# Designing a minibinder against a ribosomal protein acetyltransferase

A tryptophan set on a strand, with acidic residues and aromatic loops around it, marks the site studied here. The target is a bacterial [ribosomal protein bS18]-alanine N-acetyltransferase, or a domain of it, and the binder has 71 residues.

Target sequence: MTATIRPMQPADMNRVLAIERQCHGYPWPEEIFNDELAADHAHIDVLEEDGEIAGYLCWWLIAGEIEIQNVATALRYRRRGVGRRLMEYLLAEAARLEVSRMLLEVRVGNVGAIALYRAFGFTDCGLRRTYYPDGEDALLMEKFLGE

Starting binder: RRRRLTKEELFAIFRRLMRRYNLGGRMSPESREEVIEERLQRFYARLVRRGDVDEDISVEDIYRALRRERP

Backbone model:
């Protein structure tokens, strides 16, 4: 009964891709994950619980700002606090790295994710109409830190 | 780390941004150019303000170079 958050390793790829396909109608292909693993500004962290990957978080750190690029929770781990734990981890990293602002985009219909982000102090900062390929709008959210 | 980004490193970051939009399929084609340009300008302005990039690097040149790499 162990749960840890750690950097994604290449050996995690197939399991991460499987979760990506569960969670997103327009999933990232493997080559995008490989690009992110190779980039100094990009980070992928996985939550591993009992030898299984429960979810992961993809984020960029550039010029003192974090941009959340991808968040996913495996279907069988939903409603077990995976998203909350990933966010707690990222906010701890943001504090340690003295990040000034965090930004994200989320489907307007993803009321659960929006509620989670608001609970962590994110506020609405914009709307992009027809942002997603299926025509759904994106809510833009931000959190200011350390001021 | 506060080291300055080279022109090549900055191009690599924005090339990955373009690849994600082109390959990831998570953004409507109508939104791509506007979002990419907004992010480019935001990141560039922040990098210049912090002294992390050479001010002689033109945002327009970066964007134009990235567009030339599209299939």
């Amino acid at each position: 009964m162990t749960a840890t958050i750690r950097p994604m390793q290449p050996a995690d790829m197939n399991r991460v891709l499987a979760i990506e396909r569960q969670c997103h109608g327009y999933p990232w292909p493997e080559e995008i994950f490989n690009d992110e693993l190779a980039a100094d500004h990009a980070h992928i962290d996985v939550l591993e619980e009992d030898g299984e990957i429960a979810g992961y978080l993809c984020w960029w750190l550039i010029a003192g700002e974090i941009e959340i690029q991808n968040v996913a929770t495996a279907l069988r781990y939903r409603r077990r606090g995976v998203g909350r734990r990933l966010m707690e981890y990222l906010l701890a990293e943001a504090a340690r790295l003295e990040v000034s602002r965090m930004l994200l985009e989320v489907r307007v219909g993803n009321v659960g994710a929006i509620a989670l982000y608001r609970a962590f102090g994110f506020t609405d900062c914009g709307l992009r109409r027809t942002y997603y390929p299926d025509g759904e709008d994106a809510l833009l959210m931000e959190k200011f830190l350390g001021e | 780390r506060r080291r300055r980004l080279t022109k090549e490193e900055l191009f690599a970051i924005f090339r990955r941004l373009m690849r994600r939009y082109n390959l990831g399929g998570r953004m409507s084609p109508e939104s791509r150019e506007e979002v990419i340009e907004e992010r480019l300008q935001r990141f560039y302005a922040r990098l210049v303000r912090r002294g992390d990039v050479d001010e002689d690097i033109s945002v327009e040149d970066i964007y134009r170079a990235l567009r030339r790499e599209r299939p």

Every structure here, and every gain, loss or tie, is estimated by computation rather than measured. Each variant is made from and compared with the best design so far, called the template. Mutations are always in the binder.

## Variant 1

Problem: The starting design cannot be placed reliably on the target, so its contacts are unknown. What follows from R16→F in helix 1 and V35→Q in helix 2?

Solution: Computed binding is about the same. The binder's placement remains uncertain, and neither mutation is kept.

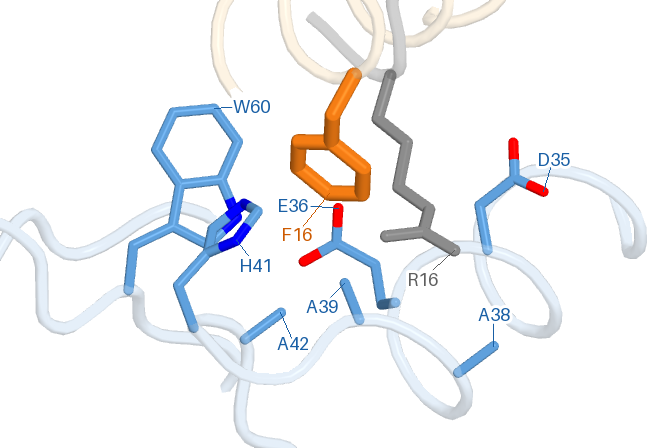
R16→F near target D35, A38, A39 and H41, with the old side chain gray, the new one orange and target residues blue. Here and below, any dashes link polar atoms that lie close in one sampled model; a bond that most other predictions lack is treated as absent in the text.

## Variant 2

Problem: Still without known contacts, the binder receives R20→F in helix 1 and M27→V in the following loop. How does it fare?

Solution: The pair is predicted to boost binding greatly and becomes the template. The binder now has a defined position, with F20 against target W28, I32, E36, W60 and Q69, and V27 against target Y131. A phenyl ring plausibly suits this partly aromatic pocket better than a charge, though either mutation could contribute.

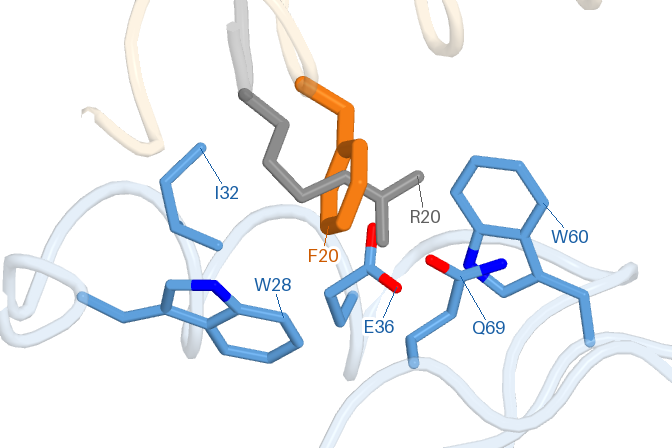
R20→F among target W28, I32, E36, W60 and Q69.

## Variant 3

Problem: Binder loop residue R26 forms a salt bridge with target E20, hydrogen-bonds to H24 and the Y26 backbone, and lies against W28. In helix 2, E38 pairs with target R128 and R50 rests on A63. What do R26→A, E38→K and R50→Q do?

Solution: Computed binding drops steeply, and the binder loses its defined position. Removing R26's polar network and putting a positive charge beside R128 are both plausible causes.

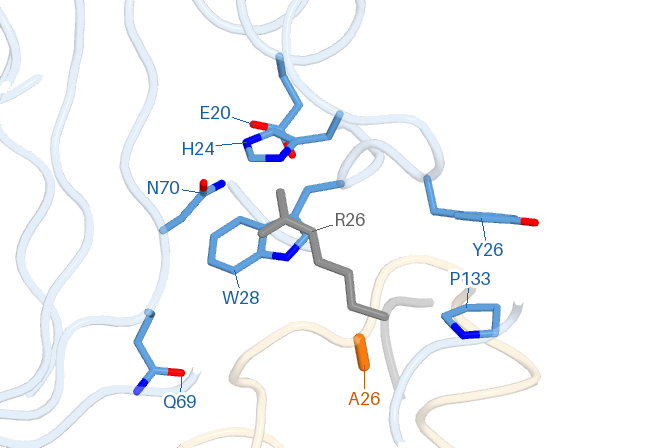
R26→A with target E20, H24, Y26 and W28.

## Variant 4

Problem: G24, in the binder's loop, only grazes target Y26 through P29 and I32. What is the effect of G24→K?

Solution: It is expected to hurt. K24 brushes several target residues, now including Q69, E105 and Y131, without gripping any. Despite gains elsewhere, binder R16 and R19 lose their packing with target H41 and E31. The long side chain may unsettle the fit.

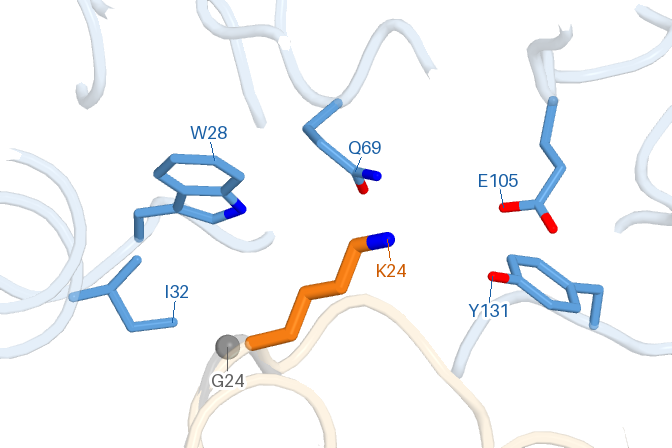
G24→K near target W28, I32, Q69, E105 and Y131.

## Variant 5

Problem: Helix 1 residue L17 touches target H41, W60 and I62. In helix 2, R46 pairs with target E65 and hydrogen-bonds to S100 and the A63 backbone, while R50 rests on A63. How do L17→K, R46→K and R50→H fare?

Solution: The calculation strongly disfavors them, and no reliable complex emerges. K17 would bring charge to a hydrophobic patch, and lysine offers fewer hydrogen bonds than R46, but the causes cannot be separated.

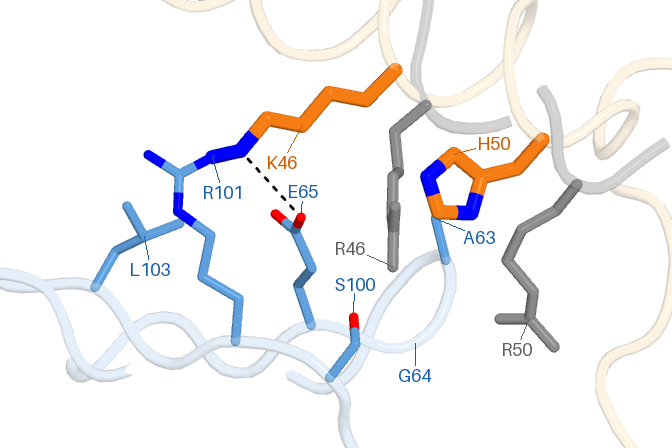
R46→K and R50→H near target A63, E65 and S100.

## Variant 6

Problem: Binder G24 lightly touches the target's W28 loop and I32. What does G24→A change?

Solution: Predicted binding holds level, so the template stays. A24 settles against target W28 and I32, while binder R19 loses its packing with E31. There seems to be room for a small side chain.

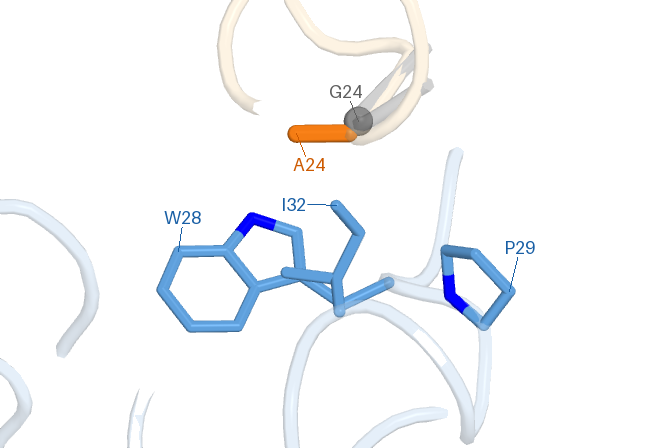
G24→A beside target W28, P29 and I32.

## Variant 7

Problem: Binder L17 lies against target H41, W60 and I62. What happens with L17→I?

Solution: Computed binding goes up, and this variant becomes the template. I17 keeps only the W60 contact, so the contacts do not explain the gain. Its branched shape may simply fit better.

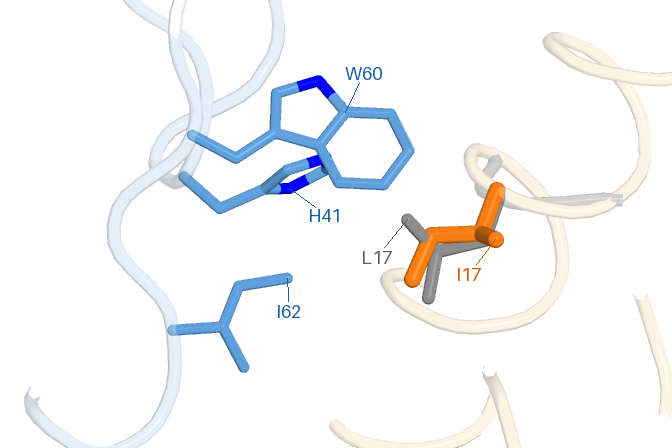
L17→I with target H41, W60 and I62.

## Variant 8

Problem: Binder E38 forms a salt bridge with target R128. How does the shorter acid of E38→D compare?

Solution: The calculation finds little difference, and the mutation is not kept. D38 still pairs with R128, so either length apparently reaches.

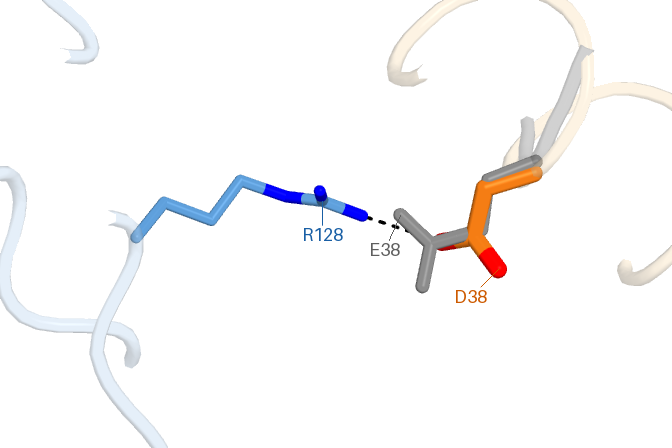
E38→D opposite target R128.

## Variant 9

Problem: In helix 2, E38 pairs with target R128, and F43 contacts W60, I62 and E67. What comes of E38→P with F43→M?

Solution: Together they are predicted to be neutral, leaving the template unchanged. P38 makes no lasting contact, while M43 still covers W60 and I62. The salt bridge to R128 looks dispensable, unless other shifts compensate.

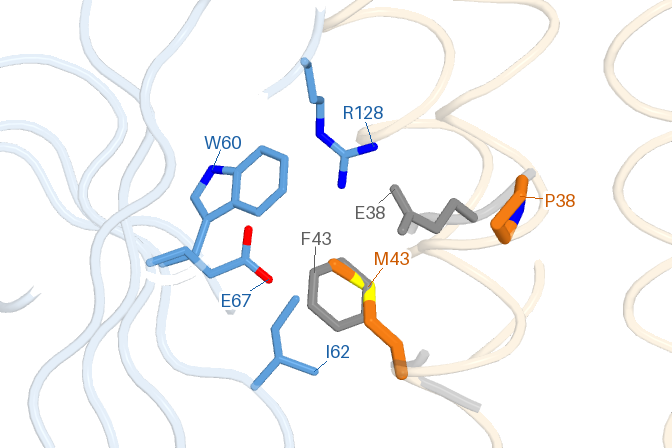
F43→M and E38→P with target W60, I62, E67 and R128.

## Variant 10

Problem: L23 in helix 1 touches target E31 and I32, E38 pairs with R128, and R50 rests on A63. What do L23→W, E38→A and R50→A bring?

Solution: This set is predicted to diminish binding. W23 contacts target W28, P29 and I32, while both alanines largely disengage. Binder R26 leaves target E20 and H24 for Q69 and E105, perhaps displaced by the bulky indole, although no mutation is isolated.

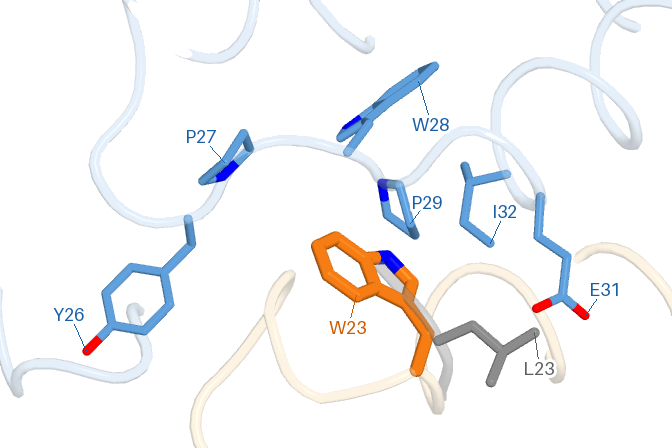
L23→W near target W28, P29, E31 and I32.

## Variant 11

Problem: In the binder's loop, V27 touches target Y131, and S28 hydrogen-bonds with the backbone of T130 and Y131. What is the result of V27→W and S28→Y?

Solution: Computed binding goes down. W27 moves to target Y132 and P133, Y28 loses the hydrogen bonds, and binder R26 again leaves E20 and H24. The rings probably keep the two loops from fitting closely.

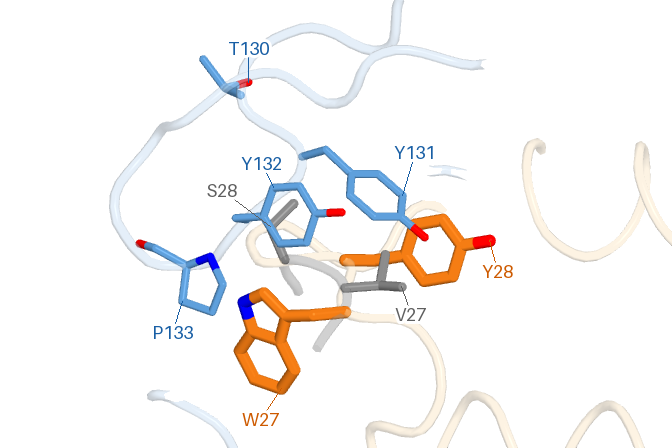
V27→W and S28→Y along target T130, Y131, Y132 and P133.

## Variant 12

Problem: R19 in helix 1 forms salt bridges with target E31 and D35, and V27 touches Y131. How do R19→N and V27→Y perform?

Solution: They are expected to hurt badly. N19 only skims D35, Y27 shifts to target Y132, and binder R26 loses E20. Lost charge pairing and a crowded loop could both be responsible.

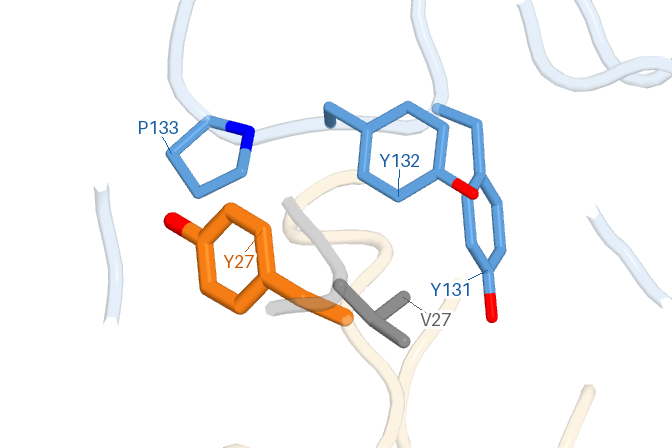
V27→Y beside target Y131, Y132 and P133.

## Variant 13

Problem: Binder loop residue G25 grazes target Y26 and P133. R39 in helix 2 pairs with target E67 and E105, close to the like-charged R128. What follows from G25→A and R39→M?

Solution: The pair is disfavored by the calculation. M39 forms no salt bridges, A25 brushes target W28 and I32, and binder R26 and S31 lose hydrogen bonds to the target backbone. The loop may need glycine's flexibility, though the lost charge could also matter.

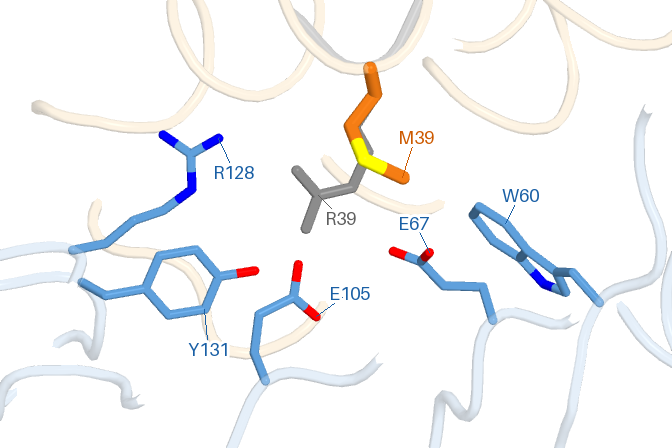
R39→M near target W60, E67, E105 and R128.

## Variant 14

Problem: Binder F20 sits between target W28, I32 and W60, G24 grazes the W28 loop, and R26 engages E20 and H24. What do F20→L, G24→Y and R26→Y do?

Solution: Computed binding falls sharply, and the binder can no longer be placed reliably. An underfilled pocket, bulk at position 24 and the missing arginine are all candidates.

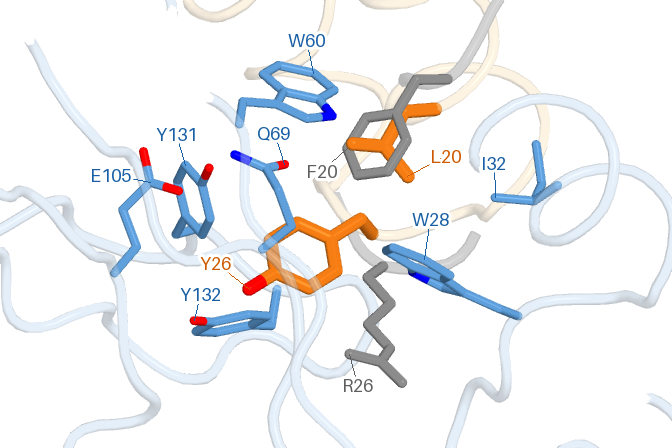
R26→Y and F20→L with target W28, I32, W60 and Y131.

## Variant 15

Problem: Binder R39 pairs with target E67 and E105 while lying near R128. What does R39→V do alone?

Solution: Predicted binding hardly moves, and the template stands. V39 makes no steady contact, but binder R46 picks up a salt bridge with E67. That substitution, or relief of repulsion from R128, may offset the loss. This points toward G25→A as the likelier problem in variant 13.

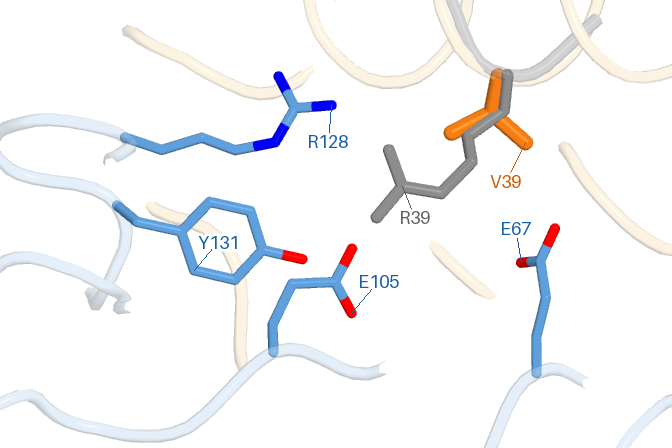
R39→V near target E67, E105 and R128.

## Variant 16

Problem: A12 in helix 1 makes no lasting target contact, G24 grazes the W28 loop, and F43 contacts W60, I62 and E67. How do A12→D, G24→N and F43→Y fare?

Solution: The combination is expected to help and becomes the template. Y43 keeps W60 and I62 and adds a hydrogen bond to target E67. D12 stays clear of the target, N24 touches it only lightly, and binder S28 gains a hydrogen bond to the Y131 backbone. The tyrosine hydroxyl is an appealing explanation, but it is not tested alone.

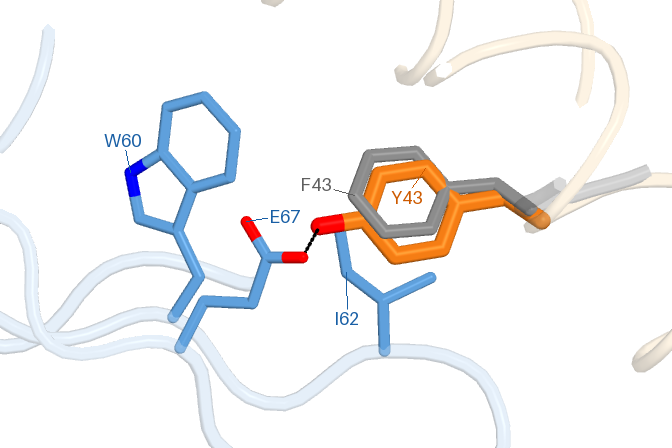
F43→Y with target W60, I62 and E67.

## Variant 17

Problem: Y21 in helix 1 rests on target W60, and R39 pairs with E67 and E105. What happens with Y21→M and R39→A?

Solution: Binding is predicted to diminish greatly. M21 scarcely reaches W60, and A39 loses contact. Since R39→V is tolerated in an earlier template, the missing ring at position 21 is the likelier cause, though alanine may not behave like valine.

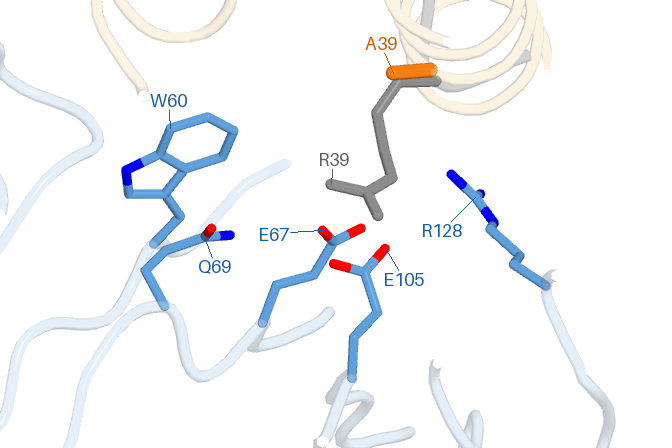
R39→A near target W60, E67, E105 and R128.

## Variant 18

Problem: Binder R19 pairs with target E31 and D35, R26 engages E20, H24, Y26 and W28, and V27 touches Y131. What comes of R19→D, R26→H and V27→A?

Solution: The calculation heavily disfavors this variant. D19 loses contact, H26 merely skims target Y131 through P133, and binder S28 loses hydrogen bonds, although A27 still touches Y131. Removing both arginines from acidic partners probably accounts for much of the loss.

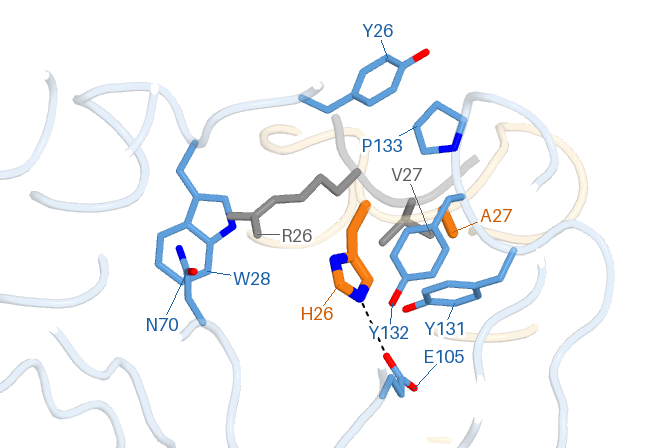
R26→H and V27→A with target Y26, W28, Y131 and Y132.

## What the target wants

The best design is variant 16, which carries A12→D, L17→I, R20→F, G24→N, M27→V and F43→Y. It has a confidently modelled interface and far better predicted binding than the start.

Final binder: RRRRLTKEELFDIFRRIMRFYNLNGRVSPESREEVIEERLQRYYARLVRRGDVDEDISVEDIYRALRRERP

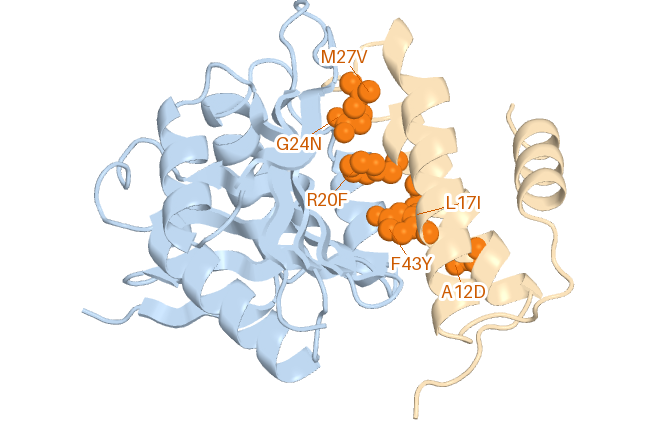
The final complex, with the target pale blue, the binder pale orange and side chains that differ from the start as orange spheres.

The predictions favor a hydrophobic center around target W60 and W28, supplied by binder F20, I17, Y21 and Y43. Isoleucine is preferred over leucine at position 17, the only gain traced to a single mutation.

Around that center, they favor arginines facing target acids: R19 at E31 and D35, R26 at E20, and R46 at E65. Every variant replacing one of these fares much worse, though always with other mutations present. The salt bridges of binder E38 and R39 appear more negotiable.

In the binder's loop, the calculations favor compact residues: glycine, alanine or asparagine at 24, glycine at 25, and V27 and S28 against target T130 and Y131. The changes to avoid are long or bulky side chains in this loop, charge in the hydrophobic center, and anything that draws R26 away from target E20 and H24.